Target: UPF0102 protein IMX26_04415, from bacteria: MSYNIVLGARGEKLACKYLKHKGYKIIETNFRCKLGEIDIIAEHRDTLVFVEVKTRTGDKYGLPQEAITNHKKLKIKRTAQFYMASKHIDMQLFLFRFDCIALVLKKGSNRPEYFRHIKNIYL

Starting nanobody, numbered sequentially along the chain: QVKLQESGGGLVQPGGSLRLSCASSVPISSFVDMGWYRQAPGKQRELVAGIDDDGDTEYADSVKGRFTISRDDAKNTVFLQMNSLTTEDTAVYYCNALRFAGDDLVGYWGQGTQVTVSS

All structures and binding effects described here are computed, not measured.

## Mutant 1: S29E, F31L, F100Y, G102L

Problem: The binder's Ser29 and Phe31 graze target Lys17, Phe100 rests against target Tyr18, His21 and Phe115, and Gly102 skims target Tyr18, His21 and Lys22. What happens when all four change?

Solution: The mutant ranks far worse than the start. It has no reliable modelled pose, so no single mutation can be blamed.

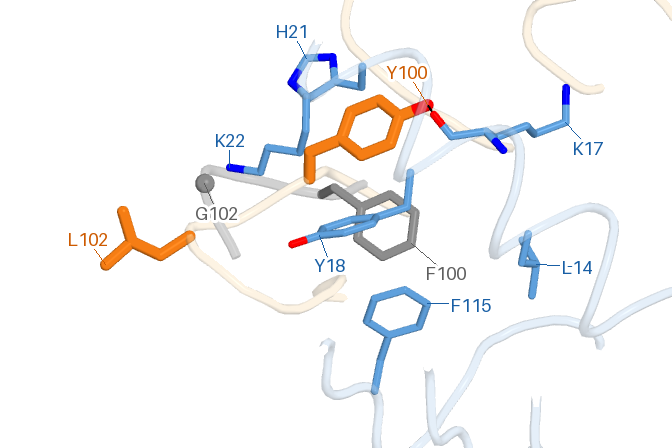
F100Y and G102L near target Tyr18, His21, Lys22 and Phe115, with old side chains gray, new ones orange and target residues blue. In every panel, a dashed line is a polar contact in that particular model; a bond that most other predictions lack is treated as absent in the text.

## Mutant 2: D104G

Problem: The binder's Asp104, in CDR3, makes no lasting contact with the target. Does removing its side chain matter?

Solution: The predicted effect is positive, and D104G is carried forward. Gly104 lightly touches target Phe115 and Arg116. Binder Gly102 gains a backbone hydrogen bond to target Lys22, which loses its salt bridge with binder Asp103. Glycine's flexibility may let the loop settle differently.

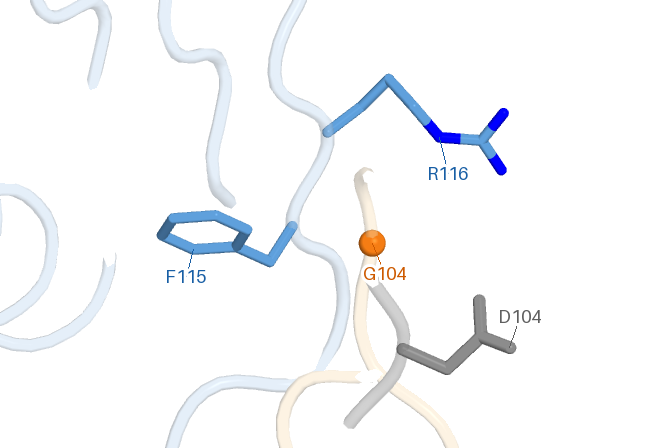
D104G beside target Phe115 and Arg116.

## Mutant 3: L98R

Problem: In CDR3, Leu98 lies against target Arg111 and Pro112. How does a positively charged side chain fare here?

Solution: It ranks better, and L98R joins D104G in the best design so far. Arg98 still touches target Pro112 and now hydrogen-bonds to its backbone. That bond, which leucine's side chain cannot make, may outweigh the repulsion from target Arg111.

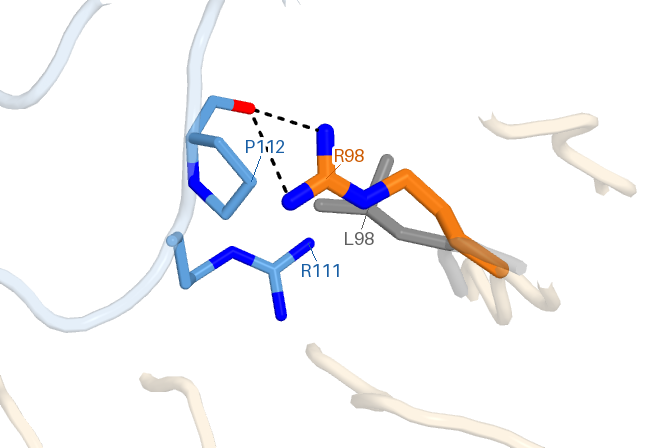
L98R beside target Arg111 and Pro112.

## Mutant 4: D33L

Problem: Asp33, in CDR1, sits against target Arg111 and forms a salt bridge with it. What does a hydrophobic residue of similar size do?

Solution: D33L is expected to hurt and is dropped. Leu33 touches target Arg111 and Pro112, but the salt bridge goes, as does binder Asn96's hydrogen bond to Arg111. The added packing probably cannot repay these losses.

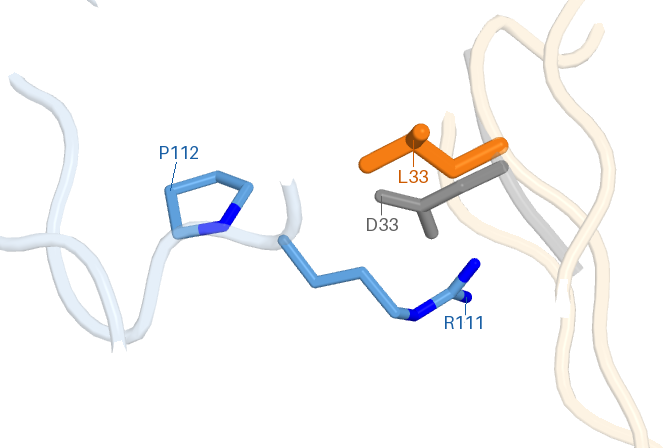
D33L beside target Arg111 and Pro112.

## Mutant 5: D52Y, R98Y, F100S, L105A

Problem: Binder Asp52 grazes target Asn110, and Arg98 bonds to target Pro112. Binder Phe100 contacts target Lys17, Tyr18, His21 and Phe115, while Leu105 contacts target Pro112 and Phe115. What follows from adding two rings and shortening two side chains?

Solution: The mutant ranks worse and is set aside. The pose shifts: Tyr52 meets target Lys13 and Lys17, Tyr98 keeps the bond to Pro112, and Ala105 bonds to the backbone of Phe115. Ser100 only skims the target helix, and binder Met34 and Leu47 lose target Arg111. These losses may matter, but no mutation is isolated.

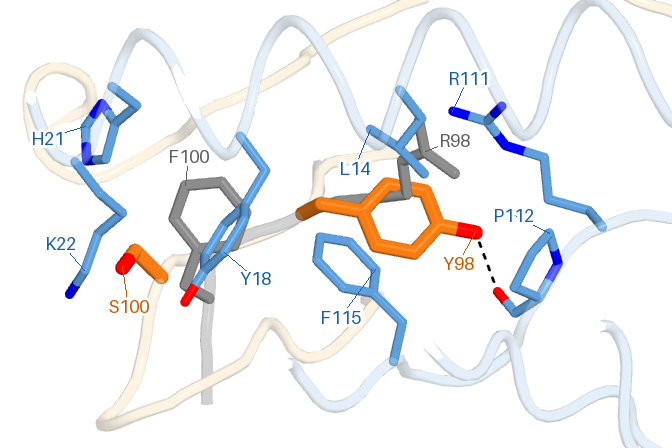
R98Y and F100S near target Tyr18, His21, Arg111, Pro112 and Phe115, with the old binder laid onto the new pose.

## Mutant 6: R98S

Problem: Binder Arg98 bonds to the backbone of target Pro112 but lies near the like charge of target Arg111. How does small, neutral serine compare?

Solution: The predicted effect is negative, so Arg98 stays. Ser98 hardly reaches Pro112, and binder Phe100 and Gly102 lose backbone bonds to target His21 and Tyr18, respectively. Serine is probably too short to anchor the loop.

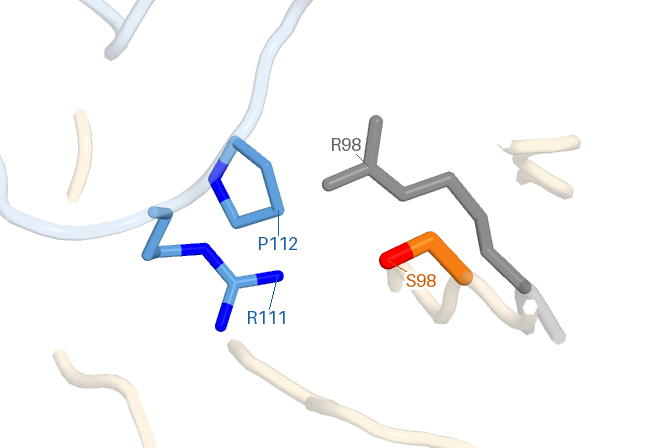
R98S beside target Arg111 and Pro112.

## Mutant 7: G35N, I51V, D52E, G102S

Problem: Binder Gly35 and Ile51 graze target Arg111, and Asp52 grazes target Asn110. The backbone of binder Gly102 bonds to target Tyr18 and Lys22. What do these four modest substitutions do?

Solution: They rank far worse than the best design so far and are discarded. No dependable pose emerges, so contacts cannot explain the result.

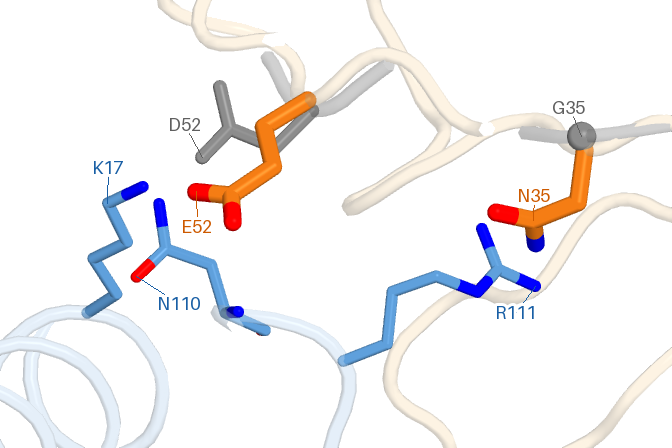
D52E and G35N near target Lys17, Asn110 and Arg111, with the mutant laid onto the earlier design's pose.

## Mutant 8: I51F, D56E, D103Y, G104V

Problem: In CDR2, Ile51 and Asp56 lightly touch target Arg111 and Asn110, respectively. In CDR3, Asp103 rests on target His117 with a backbone-to-backbone bond, and Gly104 skims target Tyr18 and Phe115. What if all four grow?

Solution: This set is expected to hurt greatly and is not kept. The binder cannot be placed with confidence. Crowding is conceivable, but the cause is unresolved.

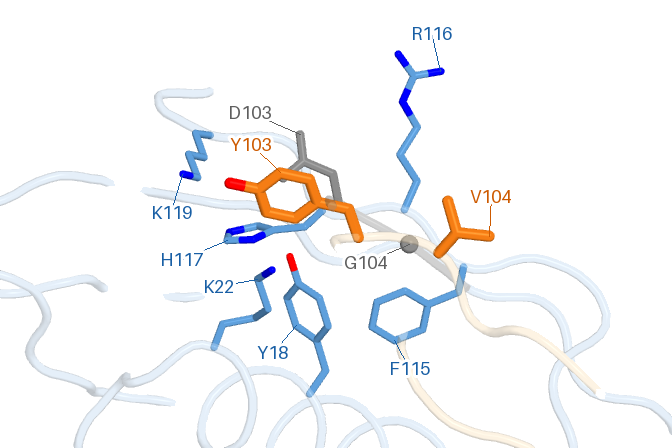
D103Y and G104V near target Tyr18, Phe115, Arg116 and His117.

## Mutant 9: R98M

Problem: Binder Arg98 both touches target Pro112 and bonds to its backbone. How does long but uncharged methionine compare?

Solution: R98M ranks worse and is dropped. Met98 lies against target Arg111 and Pro112 without the hydrogen bond, and the loop loses the same backbone bonds as with serine. Length alone seems insufficient.

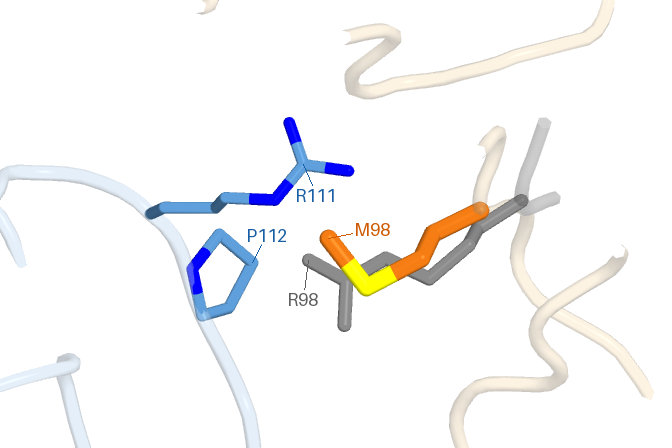
R98M beside target Arg111 and Pro112.

## Mutant 10: D33A

Problem: Binder Asp33 pairs with target Arg111. What happens when it is trimmed to alanine?

Solution: The predicted effect is strongly negative, and Asp33 stays. Ala33 still touches Arg111 but offers no charge. A new salt bridge between binder Arg98 and target Glu113 apparently does not compensate.

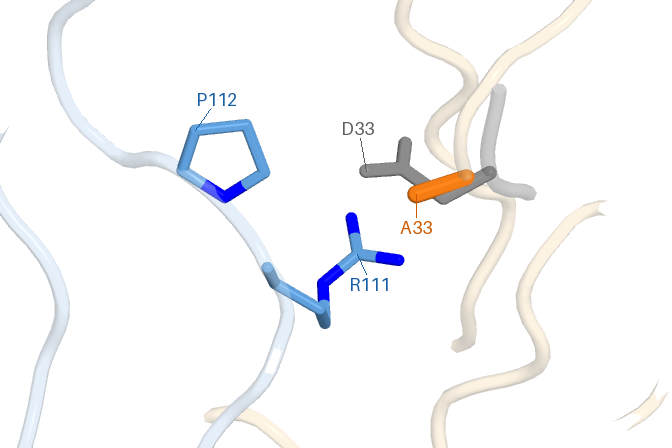
D33A beside target Arg111 and Pro112.

## Mutant 11: D33Y

Problem: Binder Asp33 meets target Arg111 with a small acidic group. What does an aromatic ring do in its place?

Solution: D33Y ranks far worse and is rejected. Tyr33 spreads across target Asn110, Arg111 and Pro112, while binder Met34, Leu47 and Glu58 lose hold of Arg111. Small, medium and large neutral replacements all fall short, suggesting that the charge is what counts.

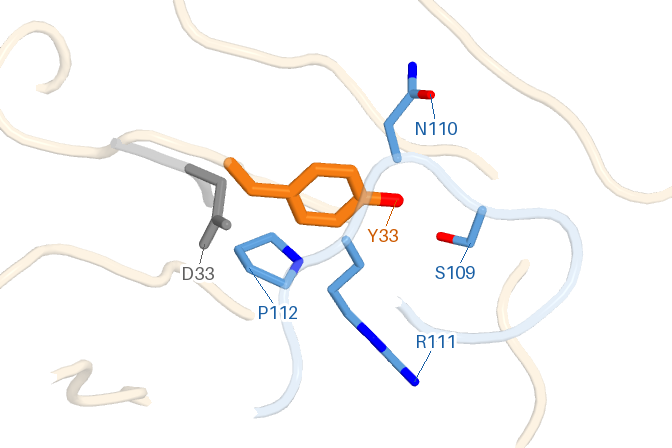
D33Y near target Asn110, Arg111 and Pro112.

## Mutant 12: R98F

Problem: Binder Arg98 reaches past target Arg111 to bond with Pro112. What is the effect of phenylalanine here?

Solution: It is expected to hurt substantially, so Arg98 remains. Phe98 touches only Arg111, and binder Glu58 loses its contact with that residue. Like serine and methionine, phenylalanine misses the bond to Pro112, a likely part of the cost.

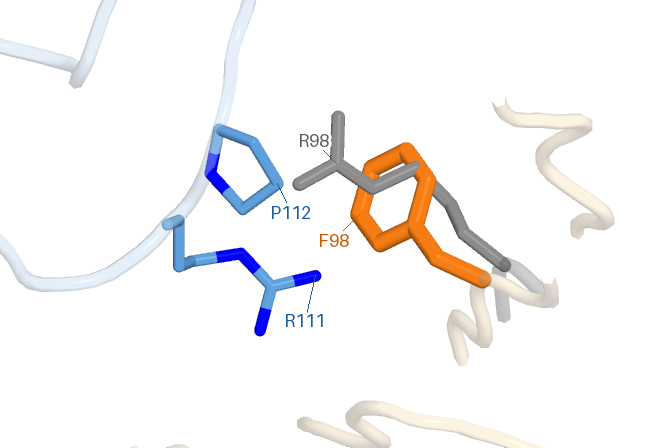
R98F beside target Arg111 and Pro112.

## Mutant 13: F100L

Problem: Binder Phe100 nestles among target Lys17, Tyr18, His21 and Phe115. How does a smaller hydrophobic side chain fare?

Solution: F100L ranks worse and is not retained. Leu100 keeps Tyr18 and Phe115 but trades Lys17 and His21 for target Leu14 and Pro112. The pose shifts, pulling binder Met34, Tyr37 and Leu47 off target Arg111. Phenylalanine's ring may fit this aromatic patch in a way that holds the binder in position.

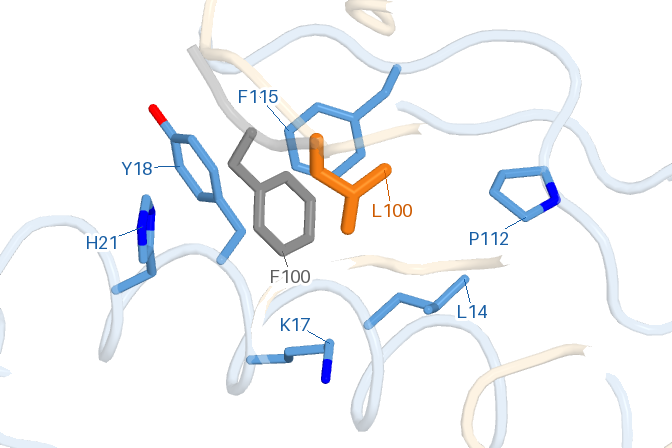
F100L among target Leu14, Lys17, Tyr18, His21, Pro112 and Phe115.

## Mutant 14: D56F, T57I, D103S, V106R

Problem: Binder Asp56 grazes target Asn110, and Asp103 bonds backbone to backbone with target His117. Binder Thr57 and Val106 make no lasting target contact. What do the four mutations do together?

Solution: The predicted effect is positive, and all four are carried forward. Phe56 lies against target Ser109 and Asn110, Ser103 preserves the His117 contacts, and Ile57 and Arg106 remain without stable partners. Binder Asp52 and Asp54 gain salt bridges to target Arg10. The added packing and charge pairing may both contribute, though no mutation can be credited alone.

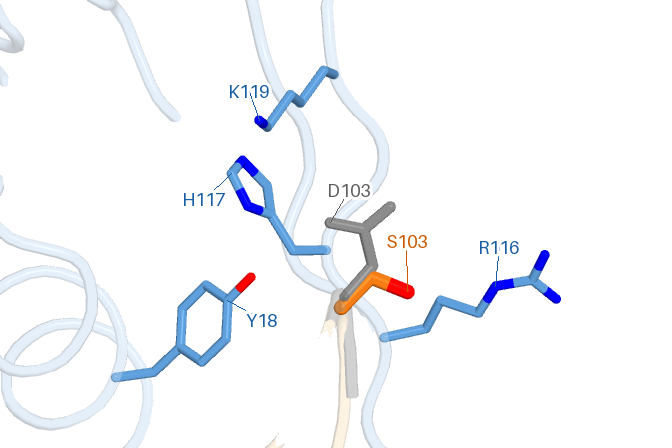
D103S near target Tyr18, Arg116 and His117.

## Mutant 15: D33N, F100L, S103M, L105F

Problem: Binder Asp33 pairs with target Arg111, Phe100 fills the target's aromatic patch, Ser103 bonds to target His117, and Leu105 touches target Phe115. What happens when all four are replaced?

Solution: The mutant ranks far worse and is dropped. It yields no trustworthy pose. Losing Asp33 or Phe100 was unfavorable before, but each mutation's share here is unknown.

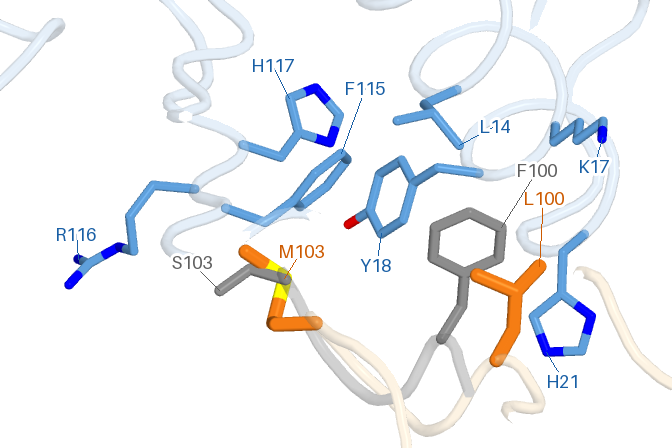
F100L and S103M near target Tyr18, His21, Phe115 and His117.

## The resulting design

The best design overall is mutant 14, carrying D56F, T57I, L98R, D103S, D104G and V106R. It ranks far better than the start, and its predicted interface is moderately confident.

Final sequence: QVKLQESGGGLVQPGGSLRLSCASSVPISSFVDMGWYRQAPGKQRELVAGIDDDGFIEYADSVKGRFTISRDDAKNTVFLQMNSLTTEDTAVYYCNARRFAGSGLRGYWGQGTQVTVSS

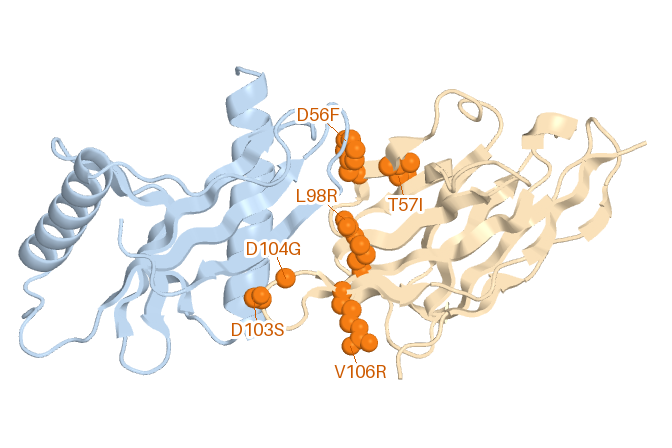
The final complex, with the target pale blue, the binder pale orange and side chains that differ from the start as orange spheres.

## What this target wants

The predictions favor surrounding target Arg111 with an acidic Asp33, supported by binder Met34, Tyr37, Leu47, Glu58 and Asn96. Binder Asp52, Asp53 and Asp54 supply negative charge for target Arg10, Lys13 and Lys17.

In CDR3, they favor arginine at 98 to bond with the backbone of target Pro112, phenylalanine at 100 for target Tyr18, His21 and Phe115, and flexible glycine at 104. Binder Gly102 and Ser103 contribute backbone bonds, and Leu105 covers target Phe115. Phe56 against target Ser109 and Asn110 looks useful, though it was never tested alone.

The predictions argue against neutral residues at 33, replacing Arg98 with small or hydrophobic residues, shrinking Phe100, and pose shifts that loosen the hold on target Arg111.